# A nanobody against an excisionase family DNA binding protein

The target is an excisionase family DNA binding protein from Actinomycetes: MDSEDRLLTPGEVAALFRVDPKTVTRWAAAGRISSIRTPGGHRRFRESEVKKLLFGERGGPPPEQP

The starting nanobody, numbered sequentially along its chain, is: QVQLVESGGGLVQAGGSLRLSCAASGSISDILRYGWYRQAPGKQRELVAAIIYTGSTNYADSVKGRFTISRDNAKNTVYLQMNSLKPGDTAVYYCNLWARERGLYVEYWGQGTQVTVSS

The predicted pose of the binder on its target:
């Protein structure tokens, strides 16, 4: 198993972006952030991909418009 | 509406320095991240540097050790100190801002400022 890239929960991602966890789930469902499913069906997120989005390396997730 | 006002661009000889500033005007209360991007003719726009609300920073490999991003939270202003400039740094530099407004995540861009590095 490659241990170089930590897996984050939706709550951990939400804390980094300062959004509700439901927003992170919506981003994942829309394909705006890559996710992995556990055997129990829970979403996880690779920290390296999340950081690239947070720092804007890929333009980041689109902000929700009013 | 927030407006980003960039300044500090110009013409400089290789090896020189410039300091870019970008001030957010208007009402803004919750800035998540500032970023500086650049775009040279014939190339894709690329991230140069970013600083998030925690103070953590990230830099493009091509500018590491030469450029420094910093911010002044009281003034809603982000800076880019550019040292040891090379002709390859010639580009339009854009300020970028991510903020929370009414519980929503909003992105703003500046108009850009030209940086030209002569040999």
């Amino acid at each position: 198993m490659d241990s170089e890239d930590r897996l984050l929960t939706p709550g951990e991602v939400a804390a980094l972006f300062r959004v509700d966890p439901k927003t992170v789930t919506r981003w994942a469902a829309a394909g705006r952030i890559s996710s992995i499913r556990t055997p129990g069906g829970h979403r996880r997120f690779r920290e390296s991909e999340v950081k690239k989005l947070l720092f804007g390396e890929r333009g980041g997730p689109p902000p929700e418009q009013p | 509406q927030v407006q980003l006002v960039e300044s500090g661009g110009g013409l400089v000889q290789a090896g020189g320095s410039l300091r870019l500033s970008c001030a957010a005007s208007g009402s803004i209360s919750d800035i998540l991240r500032y970023g500086w991007y650049r775009q040279a003719p014939g190339k894709q726009r690329e991230l140069v540097a970013a600083i998030i609300y925690t103070g953590s920073t990230n830099y493009a490999d091509s500018v590491k050790g030469r450029f420094t991003i910093s911010r002044d939270n009281a003034k809603n202003t982000v800076y880019l100190q550019m040292n040891s400039l090379k002709p390859g740094d010639t580009a339009v530099y854009y300020c970028n801002l991510w903020a929370r407004e009414r519980g929503l995540y909003v992105e703003y861009w500046g108009q850009g400022t030209q940086v030209t590095v002569s040999s």

Every structure and every verdict on binding here comes from computation, with nothing measured in the laboratory.

## The CDR1 and CDR3 loops

What happens if the binder takes Leu32→Tyr + Thr57→Val + Leu104→Thr? Leu32 rests on the target's Phe17 and Arg18, Thr57 grazes its Phe55, and Leu104 lies against its Glu64. The modelled interaction gets weaker, so the start remains the running best. Tyr32 sits against the target's Pro62 instead, Val57 stays peripheral, and Thr104 finds no lasting partner. Losing leucine's fit on Phe17 may be part of the cost.

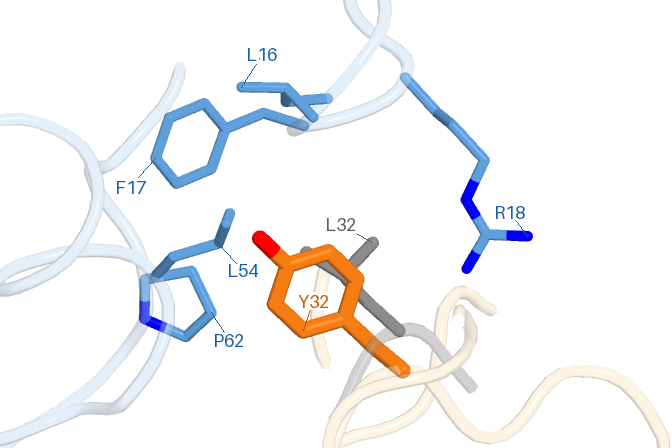
Leu32→Tyr is shown with the old side chain gray, the new one orange, and target residues including Phe17, Arg18 and Pro62 blue. Dashes in these pictures mark polar contacts in a single prediction; only those that persist from model to model count as bonds in the text.

How about Leu32→Val + Tyr105→Val? Like Leu32, the binder's Tyr105 touches the target's Phe17, and its backbone hydrogen-bonds to that of target Glu64. The modelled interaction weakens, and both swaps are dropped. The binder has no reliable placement, so new contacts cannot be read, but two smaller side chains plausibly leave Phe17 poorly covered.

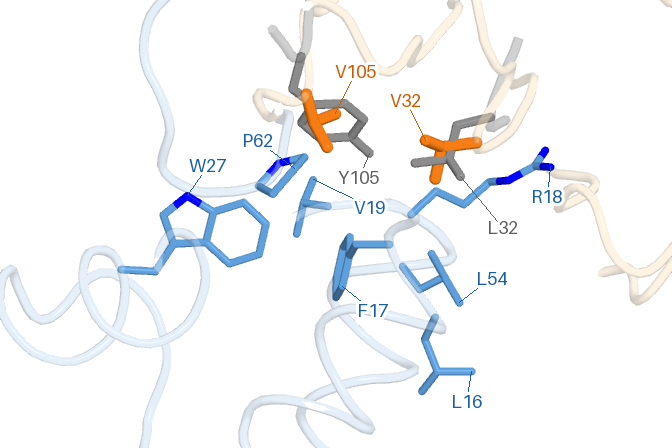
Tyr105→Val + Leu32→Val appear with target Phe17, Arg18 and Trp27.

Can CDR1 take Asp30→Asn + Leu32→Glu + Arg33→Pro? Asp30 forms a salt bridge with the target's Arg18, Leu32 covers its Phe17, and Arg33 lies on its Phe55 while hydrogen-bonding to that residue's backbone. The modelled interaction becomes far weaker, and the start stands. No clear binding geometry emerges. Glutamate would bring charge to an oily patch, and proline cannot donate arginine's hydrogen bond.

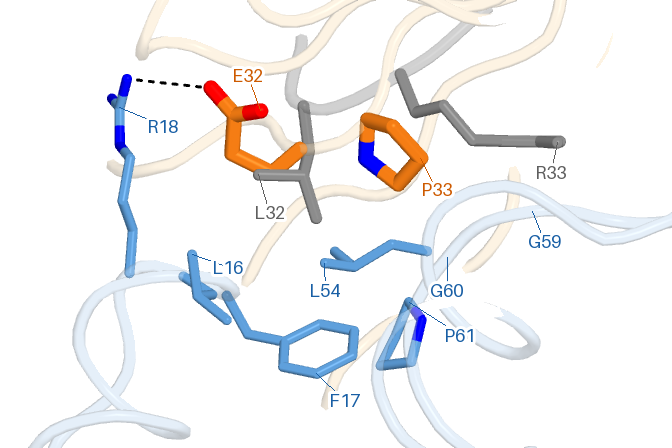
Arg33→Pro + Leu32→Glu are drawn with target Phe17, Arg18 and Leu54.

What of Leu32→Ser + Leu104→Lys, replacing the binder's contacts with target Phe17 and Arg18 and with target Glu64? This step gives a weaker modelled interaction and is set aside. The complex is too uncertain to inspect, though small, polar serine seems a poor substitute for leucine against an aromatic ring.

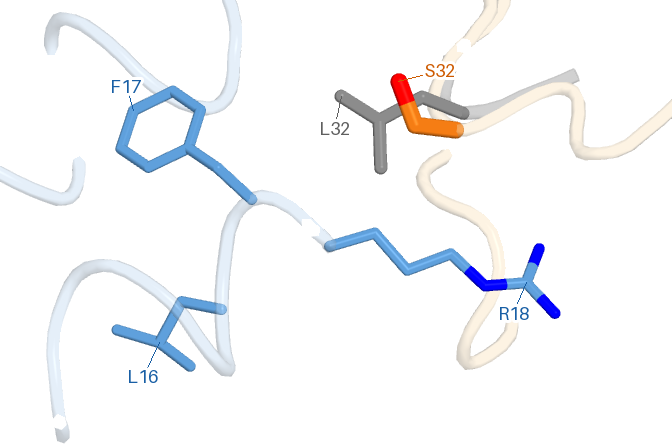
Leu32→Ser is seen beside target Leu16, Phe17 and Arg18.

## Around the target's Phe55 and Glu64

What follows from Ile52→Trp + Ser56→Val + Leu104→Phe? In CDR2, Ile52 sits on the target's Leu54 and Phe55, and Ser56 also meets Phe55; in CDR3, Leu104 touches target Glu64. The modelled interaction weakens sharply, and nothing is kept. With no dependable arrangement to examine, crowding around Phe55 by the bulkier side chains is only a guess.

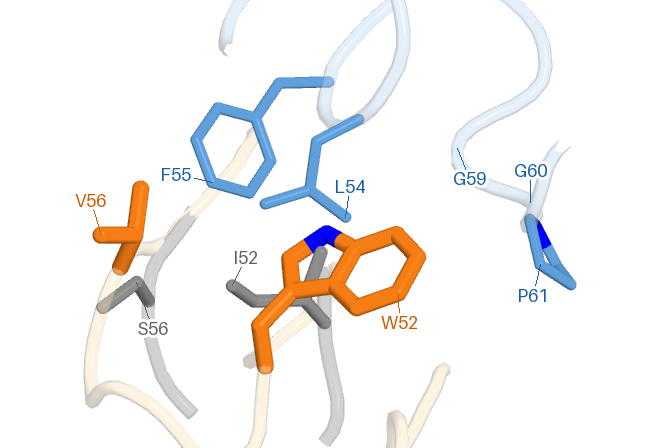
Ile52→Trp + Ser56→Val are shown with target Leu54 and Phe55.

Where does Arg33→Glu + Thr57→Val + Tyr105→Gln lead? Arg33 grips the target's Phe55, Thr57 brushes it, and Tyr105 covers the target's Phe17. The modelled interaction is much weaker, leaving the start in place. The binder's position is unresolved. Glutamate cannot donate a hydrogen bond to a backbone carbonyl, and glutamine offers less nonpolar surface than tyrosine, so either could contribute.

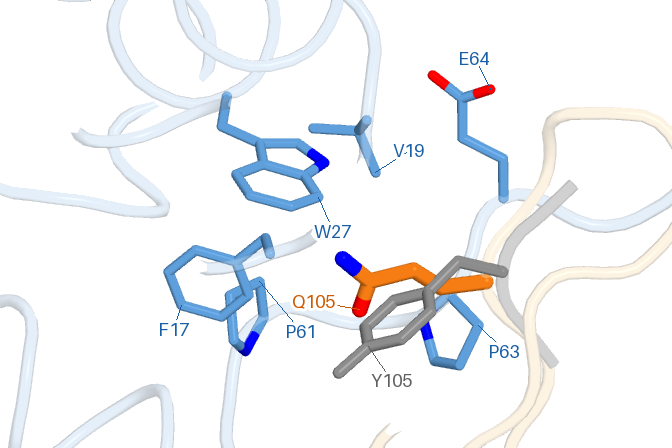
Tyr105→Gln is laid onto the earlier design's pose, with target Phe17, Trp27 and Glu64.

And Asn58→Asp + Leu104→Phe + Val106→Tyr? The binder's Asn58 touches target Phe55 and hydrogen-bonds to target Glu57, while Leu104 meets target Glu64 and Val106 skims target Pro63. A weaker modelled interaction rules this set out. No trustworthy complex is available, but aspartate would be expected to repel Glu57.

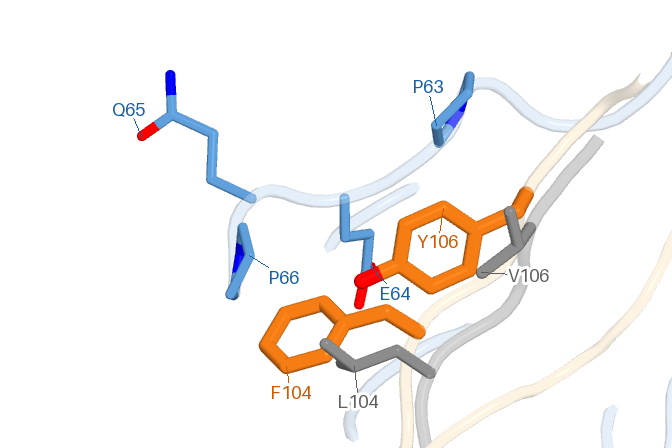
Leu104→Phe + Val106→Tyr appear beside target Pro63, Glu64, Gln65 and Pro66.

What does Asp30→Trp + Ile52→Phe + Asn58→Ser do? Asp30 pairs with the target's Arg18, Ile52 contacts its Leu54 and Phe55, and Asn58 reaches its Phe55 and Glu57. The modelled interaction gets far weaker, and the swaps are discarded. The binder finds no definite orientation. A ring at position 52 may again be too bulky, although the other swaps could also be responsible.

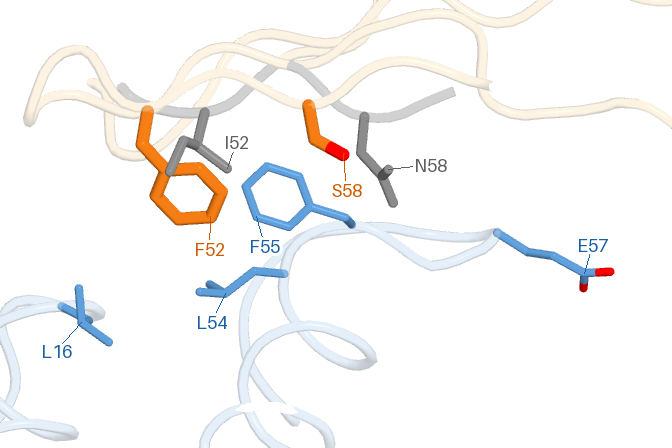
Ile52→Phe + Asn58→Ser are drawn with target Leu54, Phe55 and Glu57.

How does Ser56→Ala + Leu104→Ile + Tyr105→Lys fare? These binder positions touch the target's Phe55, Glu64 and Phe17, respectively. Here the modelled interaction is greatly weakened, so the start is still the running best. New contacts cannot be assigned, but lysine would place a charge by Phe17, on a face that also carries the target's positive Arg26 and Arg32.

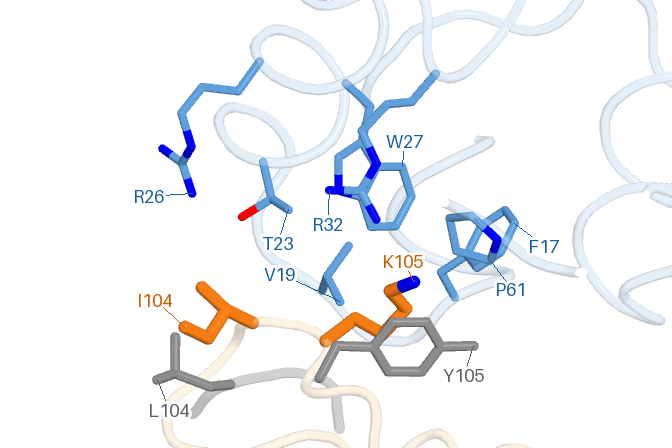
Tyr105→Lys + Leu104→Ile are shown with target Phe17, Arg26, Trp27 and Arg32.

What about Asn58→Arg + Trp98→Ala? Asn58 hydrogen-bonds to the target's Glu57, and Trp98, in CDR3, spreads over its Leu54, Gly56, Gly60 and Pro61. The modelled interaction gets stronger, and this becomes the running best. Arg58 keeps the contact with target Phe55 and forms a salt bridge with Glu57, while Ala98 has no persistent contact. The charge pair may help, or removing tryptophan may give the target's loop room; this step cannot separate the two.

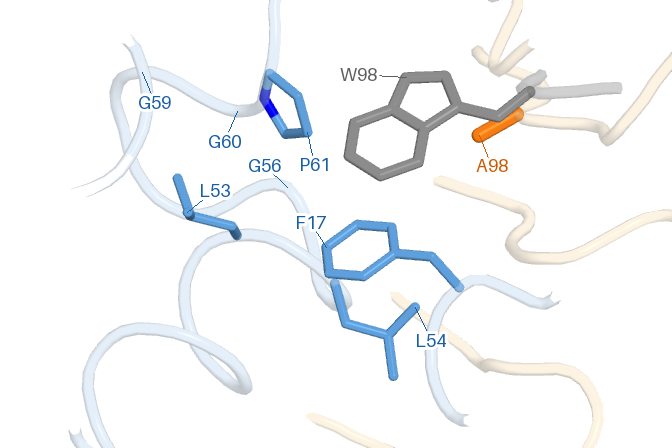
Trp98→Ala is seen with target Leu54, Gly56, Gly60 and Pro61.

## CDR3 and the target's residues 16 to 32

What comes of adding Ser56→Ala + Leu104→Glu, where the binder meets target Phe55 and Glu64? The modelled interaction is essentially unchanged, and neither swap is kept. Ala56 still touches Phe55, suggesting that serine's hydroxyl is dispensable. Glu104 forms a salt bridge with target Arg26, but the binder's Glu107 loses target Pro63, so gain and loss may cancel.

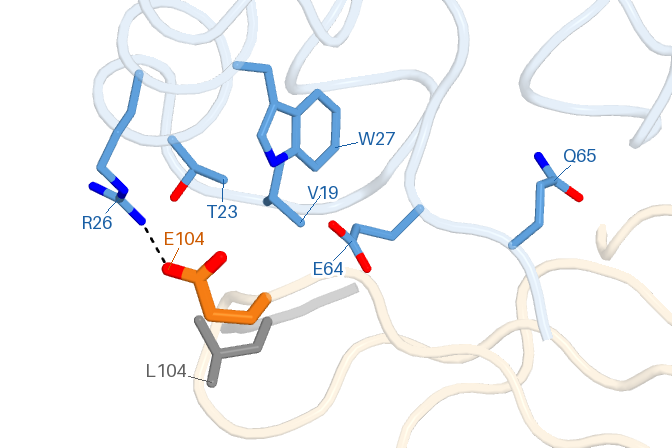
Leu104→Glu appears with target Arg26, Trp27 and Glu64.

How does the binder respond to Tyr53→Phe + Arg100→His + Gly103→Val? Tyr53 hydrogen-bonds to the backbone of target Leu16 and leans on target Arg18. Arg100 bonds to the backbone of that arginine and touches it and target Val19, while Gly103 grazes the target's Val19, Asp20 and Thr23. The modelled interaction weakens, leaving the running best as it was. His100 preserves arginine's contacts and Val103 meets Asp20, but Phe53 loses the bond to Leu16, and binder Glu107 leaves target Pro63. The missing hydroxyl is a plausible cause.

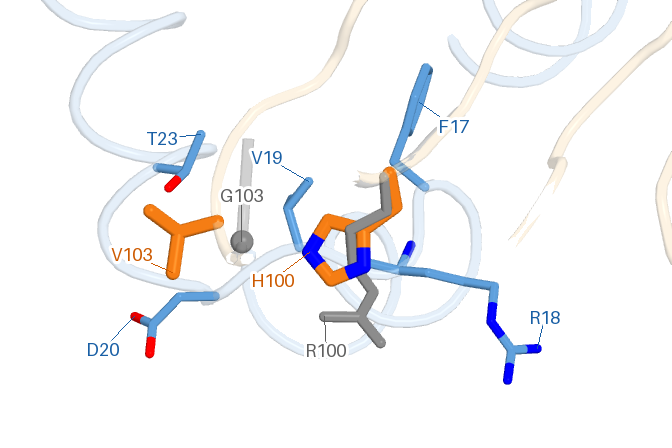
Arg100→His + Gly103→Val are drawn with target Arg18, Val19, Asp20 and Thr23.

What is the effect of Ile31→Val + Arg100→Ile + Leu104→Glu? Ile31 only skims the target's Arg18, Arg100 engages its Arg18 and Val19, and Leu104 touches its Glu64. The modelled interaction strengthens, and all three swaps join the running best. Val31 remains marginal, Ile100 gives up the hydrogen bond but rests on Val19, and Glu104 pairs with target Arg26 as binder Glu107 leaves target Pro63. Glu104 brought no net gain alongside Ala56, so replacing a positive side chain beside Arg18 with a compact hydrophobic one may matter here.

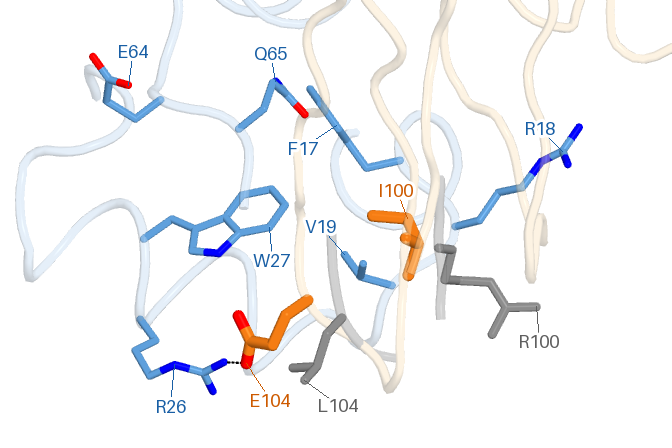
Arg100→Ile + Leu104→Glu are shown with target Arg18, Val19, Arg26 and Glu64.

## Across the three CDR loops

What if Val31→Ile + Arg58→Asn + Ile100→Arg restores three starting residues? Val31 grazes the target's Arg18, Arg58 pairs with its Glu57, and Ile100 sits on its Val19. The modelled interaction gets much weaker, so the reversions are dropped. Ile31 has no stable contact, Asn58 trades the salt bridge for a hydrogen bond, and Arg100 regains its bond to the backbone of Arg18. Ala98 and Glu104 therefore seem insufficient without at least one of the replaced residues.

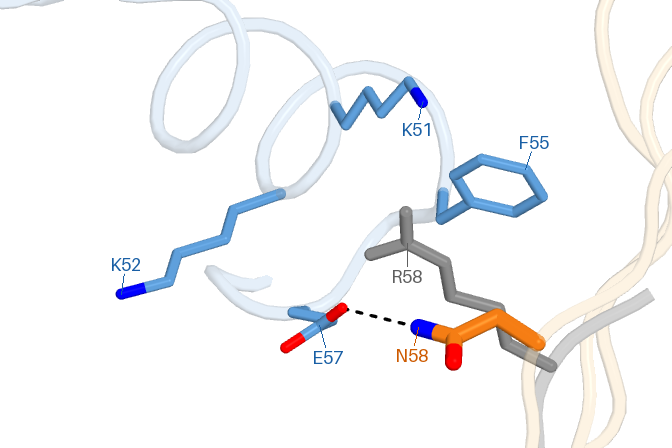
Arg58→Asn is seen with target Lys51, Phe55 and Glu57.

What happens with Asp30→Asn + Glu101→Arg + Tyr105→Ile? In the running best, neither Asp30 nor Glu101 holds a steady contact, while Tyr105 lies on the target's Phe17 and Trp27. A stronger modelled interaction makes this the running best. Asn30 just brushes target Arg18 and Arg101 has no regular partner, but Ile105 touches Phe17, Trp27 and now target Leu53. The binder's Tyr53 also settles on target Leu16, Ile100 reaches Trp27, and the backbone of Gly103 bonds to target Arg26. Isoleucine may let CDR3 seat more closely, though its effect is not isolated.

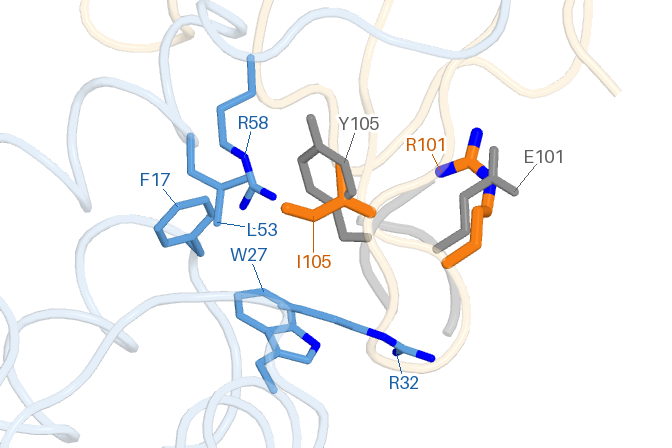
Tyr105→Ile + Glu101→Arg appear with target Phe17, Trp27, Arg32 and Leu53.

How about Tyr53→Phe + Thr57→Ile + Gly103→Pro? Tyr53 bonds to the backbone of target Leu16, Thr57 skims target Phe55, and the backbone of Gly103 bonds to target Arg26 and Trp27. The modelled interaction becomes far weaker, and none is retained. Phe53 loses Leu16, Ile57 stays peripheral, and Pro103 keeps only the bond to Trp27. Although binder Arg102 gains a bond to the backbone of target Arg18, Ile100 leaves Trp27 and Glu104 loses Arg26. Rigid proline may distort CDR3, compounding the loss of the hydroxyl.

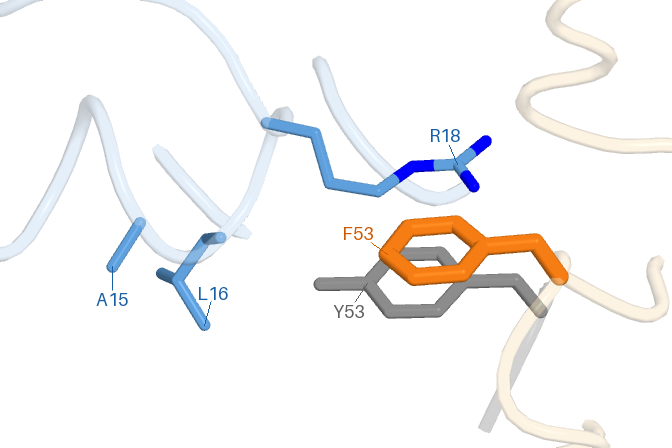
Tyr53→Phe is drawn beside target Ala15, Leu16 and Arg18.

What does Ile52→Val + Arg58→Tyr bring? Ile52 contacts the target's Leu54 and Phe55; Arg58 touches Phe55 and pairs with target Glu57, but lies near the like charge of target Lys51. The modelled interaction holds about level, and the running best stays. Val52 keeps isoleucine's partners, Tyr58 lies on Phe55 and Glu57, and binder Arg33 adds contact with Leu54 and a bond to the backbone of Phe55. The salt bridge appears replaceable, perhaps because tyrosine keeps the packing and avoids the repulsion.

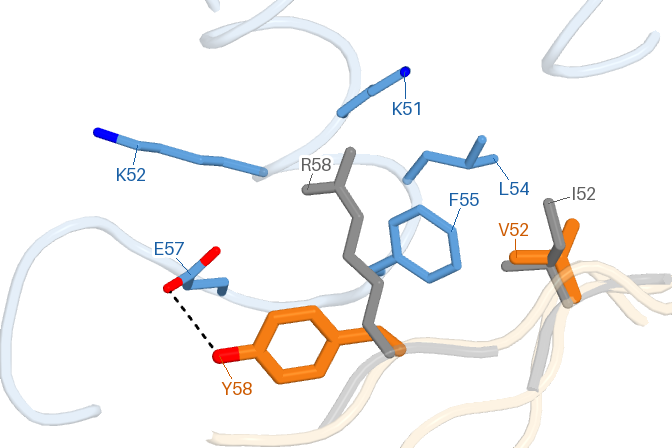
Arg58→Tyr + Ile52→Val are shown with target Lys51, Leu54, Phe55 and Glu57.

## The whole interface

The best design overall carries Asp30→Asn + Ile31→Val + Asn58→Arg + Trp98→Ala + Arg100→Ile + Glu101→Arg + Leu104→Glu + Tyr105→Ile. Its modelled interaction is far stronger than the start's, and its interface is predicted with confidence.

Its sequence is: QVQLVESGGGLVQAGGSLRLSCAASGSISNVLRYGWYRQAPGKQRELVAAIIYTGSTRYADSVKGRFTISRDNAKNTVYLQMNSLKPGDTAVYYCNLAAIRRGEIVEYWGQGTQVTVSS

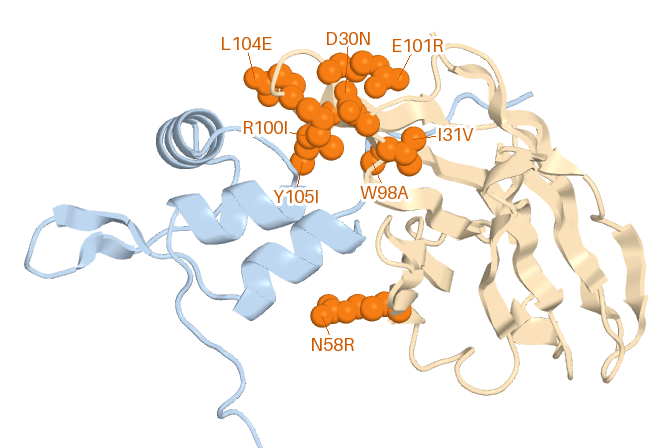
The final complex shows the target in pale blue, the binder in pale orange, and side chains that differ from the start as orange spheres.

What does this target want from a binder? The predictions favor nonpolar cover for its Phe17, Val19, Trp27 and Leu53, supplied by the binder's Leu32, Ile100 and Ile105. At the edge of that patch, they favor an acidic residue at binder position 104, which ends up pairing with target Arg26 and Arg32, and flexible Gly103, whose backbone bonds to Arg26 and Trp27.

Around the target's Leu54, Phe55 and Glu57, they favor isoleucine or valine at binder position 52, a small residue at 56, and arginine or tyrosine at 58, with no need for tryptophan at 98. The binder's Arg33, Tyr37 and Tyr53 donate hydrogen bonds to the target's backbone, while framework Leu47 meets target Glu57 and Arg45 meets target Pro62 and Pro63.

The predictions argue against replacing binder Leu32 or Arg33, removing the hydroxyl of Tyr53, or placing rings at 52, aspartate or serine at 58, valine or proline at 103, and valine, glutamine or lysine at 105. Because every step combines swaps, each of these preferences remains an inference.